# A minibinder against a bacterial DUF4276 family protein

The binder covers a mixed surface on this bacterial DUF4276 family protein: a strand bearing an arginine, an exposed tyrosine near a proline and leucine loop, and helices rich in lysine and glutamate. The 81-residue starting design meets it mainly through its fourth strand and its helix. All structures here are computed, and every verdict on binding comes from prediction, not measurement.

Target sequence: MRRIVLFVEDYGHEAFINTLIKRLADENGIEVKIERRSVRGGHGKVITEYQLYLRDLRREMDRLPDLLIAATDANCKGYVERRREIEEKNEEFKNFTIYAIPDPHIERWLLLDSAAFKSVLGKGCDAPDQKCSKNRYKKLLLEAMQNAGVTPPLGGIEYAKDIVNAMNLQRMEQVDTSFGKFLKDIHNKFKEWGQH

Starting binder: MKKQIEDLILDVKIEAEFEYDEEDGKTYVIADIDLIVTDLDGDEIDEYYFYLGYIDVDPDDFDKEYYEEQVIEEKVKKIKD

Co-folded model of the target and the binder:
Amino acid sequence: MRRIVLFVEDYGHEAFINTLIKRLADENGIEVKIERRSVRGGHGKVITEYQLYLRDLRREMDRLPDLLIAATDANCKGYVERRREIEEKNEEFKNFTIYAIPDPHIERWLLLDSAAFKSVLGKGCDAPDQKCSKNRYKKLLLEAMQNAGVTPPLGGIEYAKDIVNAMNLQRMEQVDTSFGKFLKDIHNKFKEWGQH
Amino acid sequence: MKKQIEDLILDVKIEAEFEYDEEDGKTYVIADIDLIVTDLDGDEIDEYYFYLGYIDVDPDDFDKEYYEEQVIEEKVKKIKD
């Protein structure tokens, strides 16, 4: 049993990442327990709560998880800058920390595998790499689902589990830098655990 | 909205804003949703945050209760999984 602590920005991130980790763990024959921690008060507080958790870990080193995952959107800073911002606060624990940083937002990750999208929604989609703006990818996700004849009451994140379970994860490592880096990091960690 | 499911109390609170998109000529609803889960003793067990963007609905037709029910249905579905 491997203990994973997951910091998430919202329910959509949780639904996507929790499903993905459970699928990858099962595929590697690893039993995991995911302890979710979310931030009260909305966007942008993930980094603050993550830093507080790291501070507490420094005092109680016998409570270390096997893996720490910090999940937050890159937004318009971009993947590289957001990752640097989080990493510079975690020199001590970086060897068991993995970052999930959708670039620019989690909604783009839901659009990346058109075949998976089609198998769940009935029609494929595009995942354009467009100029970042506040809600562009939420609008694109809604439009893609409306084109498939679905009007999602929660904006599409209610389909995250089904879409993630239908993805070709090997192909996804190659199609987007932010998702590919996360997948490679998780694969490497789980292979490391499977050798013991 | 508060609703009891088995031994859990689900309390959903929605804050909605209306944003005009000049390119579309439409007004969209943007909603921040908190779901607080407590036990029957009143102790908070869990909290979830939903950020909904660009819900294409007329502000005069916005049915807050509908979205509260959708959040509850999504959480109930996840519990039964």
């Amino acid at each position: 049993m491997r203990r994973i602590v997951l910091f998430v920005e919202d329910y959509g991130h949780e639904a996507f990442i929790n499903t993905l980790i459970k699928r990858l763990a099962d595929e590697n024959g690893i039993e995991v327990k995911i302890e979710r921690r979310s931030v009260r008060g909305g966007h942008g507080k993930v980094i603050t709560e993550y830093q507080l958790y790291l501070r507490d870990l420094r005092r109680e080193m016998d409570r270390l998880p096997d893996l720490l995952i910090a999940a937050t959107d890159a937004n318009c800073k971009g993947y590289v800058e957001r990752r640097r911002e989080i990493e510079e606060k975690n020199e001590e624990f970086k060897n068991f920390t993995i970052y999930a940083i959708p670039d620019p937002h989690i909604e783009r990750w839901l659009l990346l595998d058109s075949a998976a999208f089609k198998s769940v929604l009935g029609k494929g989609c595009d995942a354009p790499d467009q100029k970042c703006s506040k809600n562009r990818y939420k609008k694109l996700l809604l439009e893609a689902m409306q084109n498939a004849g679905v009007t999602p009451p929660l904006g599409g994140i209610e389909y995250a589990k089904d879409i993630v379970n239908a993805m070709n994860l090997q192909r996804m490592e190659q199609v987007d830098t932010s998702f590919g880096k996360f997948l490679k990091d998780i694969h490497n960690k789980f292979k490391e655990w499977g050798q013991h | 909205m508060k609703k009891q499911i088995e031994d859990l109390i689900l309390d959903v609170k929605i804050e909605a804003e209306f944003e005009y998109d000049e390119e579309d000529g439409k007004t969209y609803v943007i909603a921040d949703i908190d779901l607080i889960v407590t036990d029957l003793d009143g102790d908070e067990i869990d909290e979830y945050y939903f950020y909904l963007g660009y819900i294409d609905v007329d502000p005069d037709d916005f049915d807050k209760e509908y979205y509260e029910e959708q959040v509850i249905e999504e959480k109930v579905k996840k519990i039964k999984d």

Each mutant is made from the working design, the best so far, and compared with it. Mutations always refer to the binder.

## The Tyr11 and Leu154 patch

Q70N performs about the same as the working design in silico. In the binder's helix, Gln70 rests against target Pro153 and Leu154, while the shorter asparagine reaches only Pro153. That touch on Leu154 appears dispensable, but nothing is gained overall and Gln70 stays.

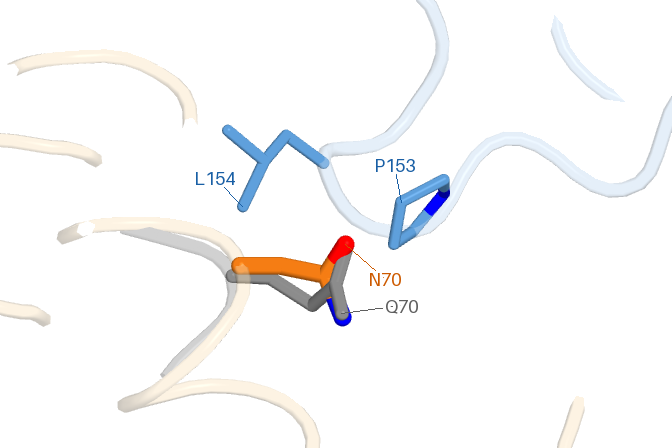
Q70N beside target Pro153 and Leu154, with the old side chain gray, the new one orange and target residues blue. Only one of the repeated predictions is pictured each time, with dashes for its possible hydrogen bonds; a bond that most other predictions lack is treated as absent in the text.

F50E/V71M underperforms by a wide margin in silico. Binder Phe50, on strand 4, lies against target Tyr11 and Ile157, and Val71 in the helix only grazes target Leu154. The mutant cannot be placed reliably on the target. A carboxylate in that hydrophobic spot is a likely cost, though the methionine may contribute.

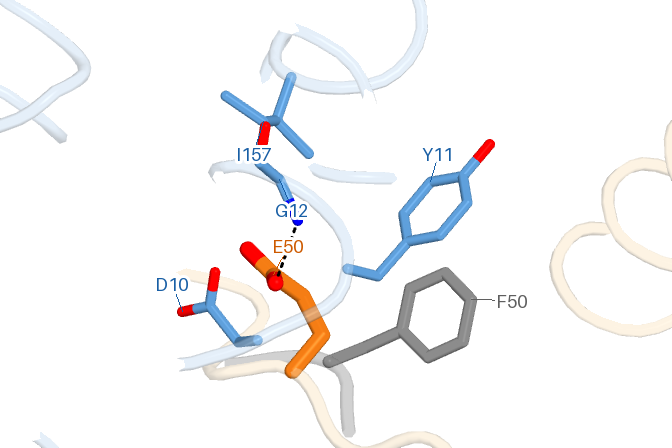
F50E among target Asp10, Tyr11, Gly12 and Ile157.

D46I/E74K also underperforms heavily. Binder Asp46, on strand 4, forms a salt bridge with target Arg36. Glu74, in the binder's helix, hydrogen-bonds to target Tyr11 and packs against it, Leu154 and Glu158. Isoleucine cannot make the bridge and lysine reverses a charge, but with no dependable model of the complex, either could be responsible.

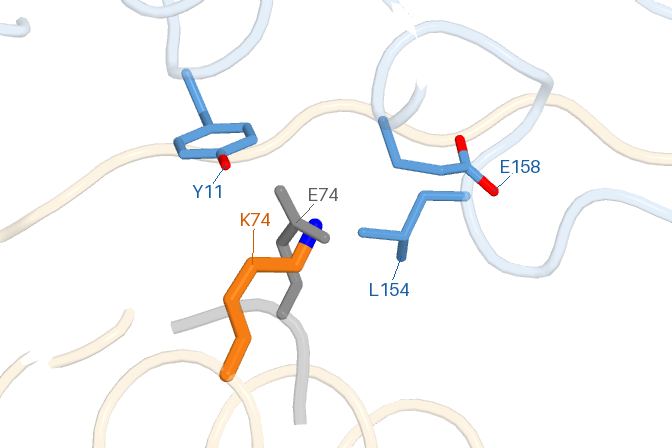
E74K with target Tyr11, Leu154 and Glu158.

With Y66L/E74K, the binder again falls far short in silico. Its helix loses the Tyr66 ring that leans on target Pro153, and no clear docking emerges. The recurrence of Lys74 casts suspicion on it, although it is never tested alone.

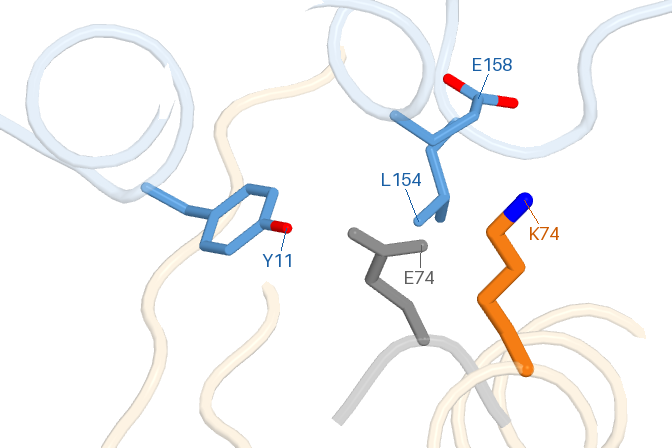
Target Tyr11, Leu154 and Glu158 around E74K.

Y54N/E74L comes out roughly level with the working design and is not kept. On strand 4, Asn54 retains the tyrosine's contact with target Asn135, adds a hydrogen bond to it and reaches target Lys139. Leu74 keeps the glutamate's packing partners but gives up the hydrogen bond to target Tyr11. Position 74 therefore seems not to need an acid, unless Asn54 is masking a loss.

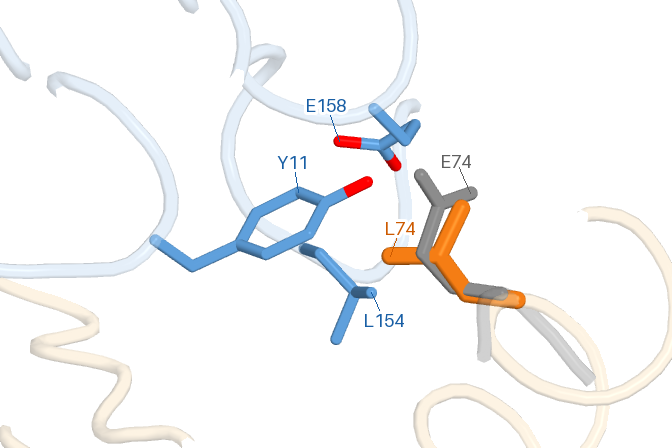
E74L next to target Tyr11, Leu154 and Glu158.

## The aromatic side chains of strand 4

Y28Q/F50L/Y54E underperforms severely in silico. The binder sheds the rings of Tyr28, which brushes target Lys139 from strand 3, Phe50, against target Tyr11 and Ile157, and Tyr54, against target Asn135. The new arrangement is uncertain. Leucine may fill the Phe50 site poorly despite being hydrophobic, but the effects cannot be separated.

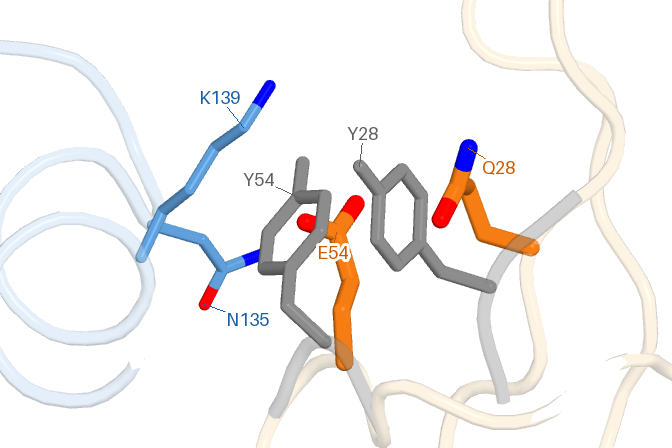
Y54E and Y28Q near target Asn135 and Lys139, with the mutant laid onto the earlier design's pose.

F50Y/Y51F/E74R underperforms greatly too, and yields no trustworthy complex. Binder Tyr51 packs against target Lys138 and shares a backbone hydrogen bond with it, both of which phenylalanine could in principle keep. The added hydroxyl at position 50 and the bulky cation at 74, both beside target Tyr11, look the likelier causes.

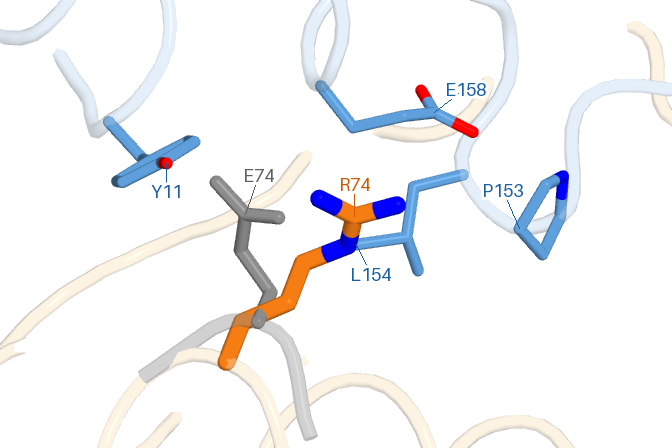
E74R with target Tyr11, Pro153, Leu154 and Glu158.

For F50Y/Y66R/E74I, the result is a plain underperformance. Arginine replaces the binder ring on target Pro153, isoleucine cannot hydrogen-bond through its side chain to target Tyr11, and position 50 again gains a hydroxyl. Burying that hydroxyl may be costly, but the placement is too doubtful to show it.

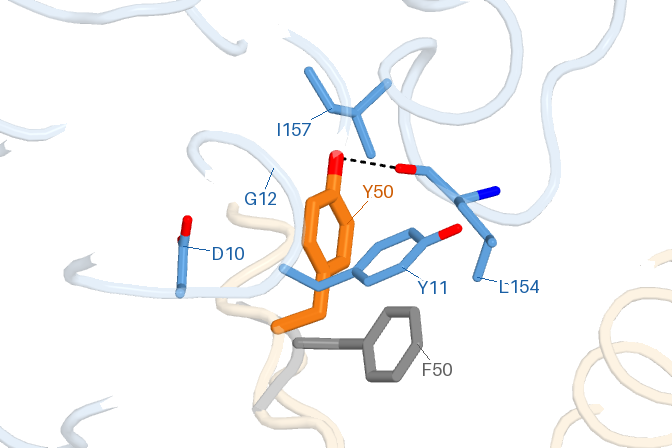
F50Y among target Asp10, Tyr11, Gly12, Leu154 and Ile157.

F50A/E74Q likewise underperforms in silico, with no settled binding mode. Glutamine keeps the size and hydrogen-bonding ability of binder Glu74, whereas alanine removes the whole ring that meets target Tyr11 and Ile157. Every mutant that replaces Phe50 has lost ground, which suggests the site suits phenylalanine, though other mutations always come along.

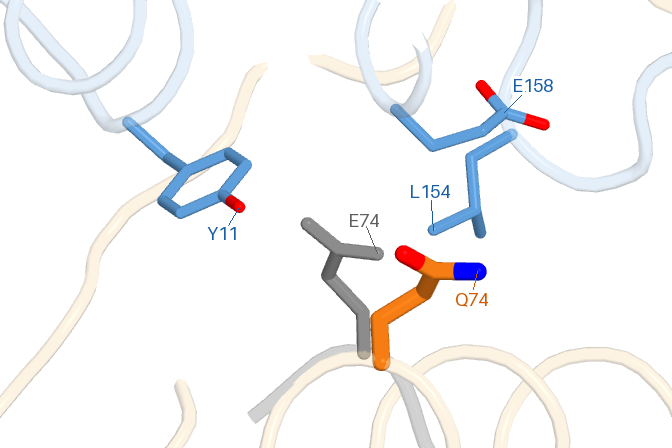
E74Q beside target Tyr11, Leu154 and Glu158.

Y48R/Y54R/Q70V underperforms the working design. On strand 4, Tyr48 lies against target Glu14 and Arg36 and Tyr54 against target Asn135, while binder Gln70 covers the Pro153 loop. The arginines may be repelled by a surface that already carries Arg36 and Lys139, but the mutant's own contacts cannot be read with confidence.

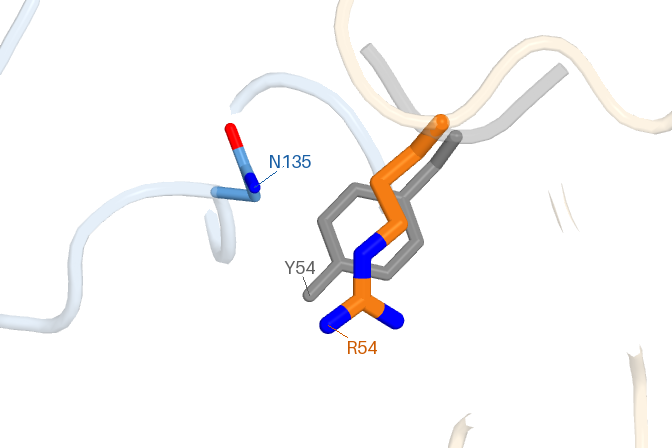
Y54R next to target Asn135.

## The Ile157 surface and the Gln146 edge

L52I/D81E outperforms the starting binder by a wide margin in silico and becomes the working design. On strand 4, Leu52 touches target Leu154, and Ile52 reaches target Ile157 as well. At the binder's C-terminus, Glu81 keeps the aspartate's salt bridge to target Lys161. A snugger fit of the β-branched isoleucine is a plausible reason, though neither mutation is isolated.

Contacts also shift elsewhere. Binder Glu19 gains a hydrogen bond to target Asn135 and a salt bridge to target Lys139, while binder Asp24 loses its own bridge to Lys139 and ends up near the like-charged target Glu143.

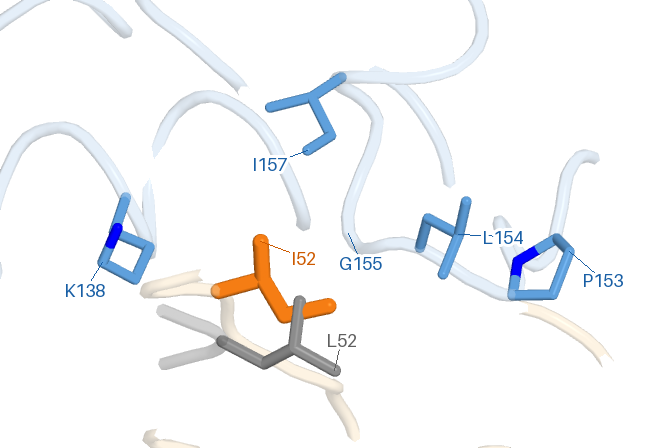
L52I among target Lys138, Pro153, Leu154, Gly155 and Ile157.

Against this new working design, K26Y/D56Q underperforms sharply. Binder Lys26, on strand 3, and Asp56, in a loop, both hydrogen-bond to target Gln146, and neither replacement holds a lasting contact. Binder Glu19 also loses its links to target Asn135 and Lys139. The bonds to Gln146 may help hold this whole polar edge in place.

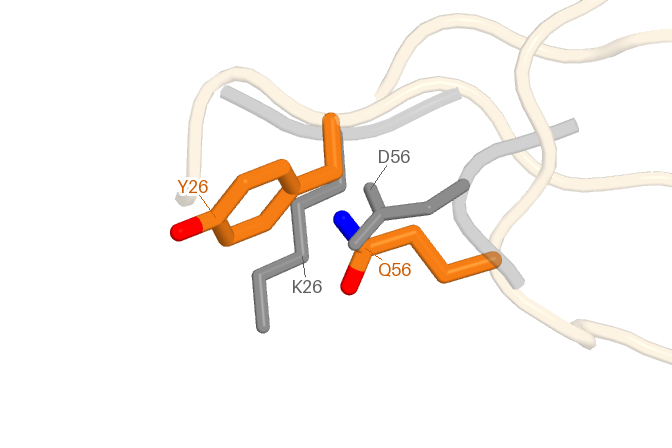
K26Y and D56Q, with the old binder laid onto the new pose.

## The backbone pairing at Tyr11

D43N/Y49I/E74H outperforms in silico, and all three mutations are carried forward. Binder position 43, in a loop, has no stable target contact before or after. On strand 4, Ile49 keeps the tyrosine's main-chain hydrogen bond with target Tyr11 and its packing against Asp10, and adds a touch on target Gly42. His74, like the glutamate, hydrogen-bonds to target Tyr11 and packs against it and Leu154.

Meanwhile, binder Tyr51 loses a hydrogen bond to target Asn135, and Glu81 its bridge to target Lys161. The contacts do not clearly explain the gain.

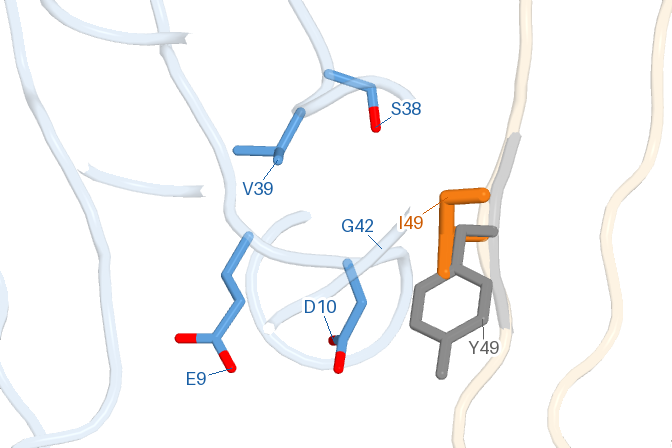
Y49I with target Glu9, Asp10, Ser38, Val39 and Gly42.

## The loop after strand 4

D56P/K80E underperforms by a large margin. Binder Pro56 only skims target Leu142, where aspartate hydrogen-bonds to target Gln146. Position 80, in the binder's helix, makes no consistent target contact with either side chain. Binder Lys26 lets go of Gln146 as well, and Glu19 loses its bridge to target Lys139.

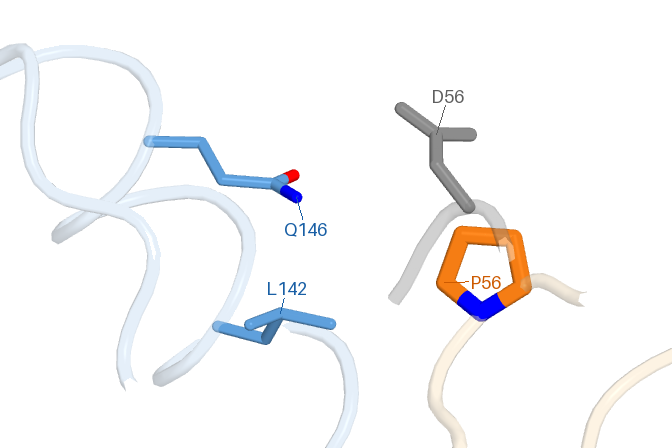
D56P beside target Leu142 and Gln146.

D56P alone also underperforms heavily in silico, so the proline is enough to cause a large drop. The same bonds to target Gln146 and Lys139 disappear, and new salt bridges from binder Asp24 to Lys139 and binder Glu47 to target Arg40 do not make up for it. Proline has no polar side chain and restricts the backbone, and either property could unsettle this edge.

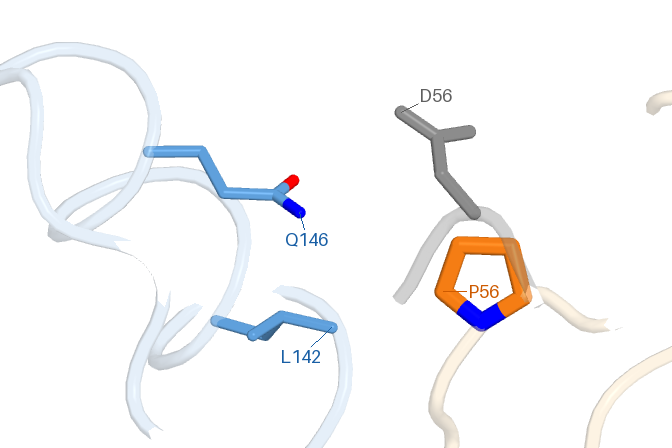
The single mutation D56P with target Leu142 and Gln146.

## The C-terminal part of the binder's helix

K75I outperforms in silico and joins the working design. Binder Lys75 has no persistent contact with the target, whereas Ile75 settles against target Tyr11. Nearby, binder Val71 now meets target Leu154, and Lys78 packs against Tyr11 and forms a salt bridge with target Glu14. The gain belongs to this one mutation, probably because a hydrophobic side chain seats the helix better over the tyrosine ring.

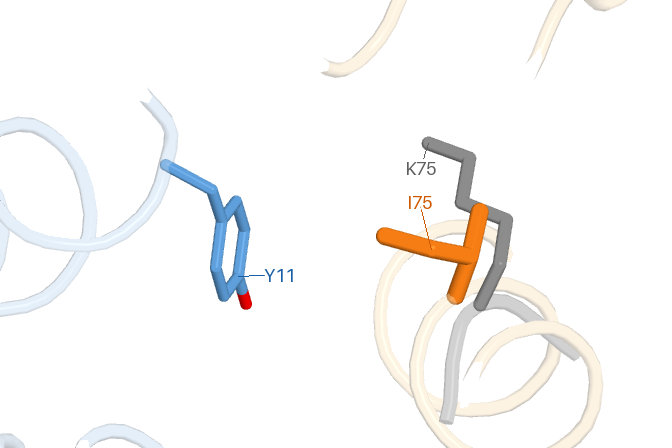
K75I next to target Tyr11.

D56P/E68Q/K78D underperforms the working design. Binder Asp78 trades the lysine's contacts with target Tyr11 and Glu14 for a salt bridge to target Lys161, while helix position 68 has no regular target partner either way. Pro56 again gives up the hydrogen bond to target Gln146. Since D56P is harmful alone, the effect of the other two mutations remains open.

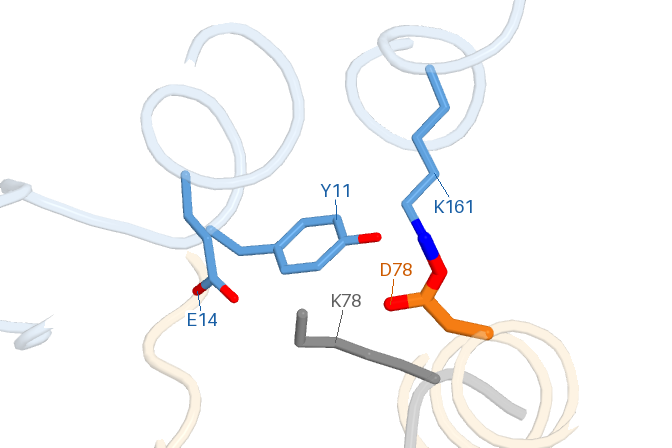
K78D with target Tyr11, Glu14 and Lys161.

## The whole interface

The best design carries D43N/Y49I/L52I/E74H/K75I/D81E and far outperforms the starting binder in silico. Its interface is predicted with confidence, and the bridge from binder Glu81 to target Lys161 is present again.

Final binder: MKKQIEDLILDVKIEAEFEYDEEDGKTYVIADIDLIVTDLDGNEIDEYIFYIGYIDVDPDDFDKEYYEEQVIEHIVKKIKE

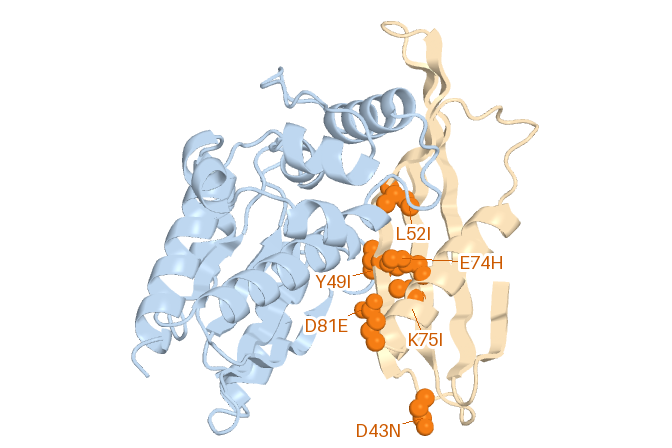
The final complex, with the target pale blue, the binder pale orange and side chains that differ from the start as orange spheres.

The predictions favor a binder that pairs its backbone with target Tyr11 at position 49 and covers target Tyr11, Leu154 and Ile157 with hydrophobic side chains. Here those are Phe50, Ile52, Val71 and Ile75, of which only Ile75 is supported by a single mutation. Binder position 74 packs on the same patch and accommodates glutamate, leucine or histidine in the combinations tried.

Around that center, the models favor matched polar partners: binder Lys26 and Asp56 for target Gln146, acids at 19 and 21 for target Lys139, an acid at 46 for target Arg36, and lysine at 78 for target Glu14.

The clearest thing to avoid is proline at binder position 56, and every mutant that loses the hydrogen bonds to target Gln146 is predicted to bind less well. Replacing Phe50, or putting lysine or arginine at 74, also looks unfavorable, though that evidence comes only from combined mutations.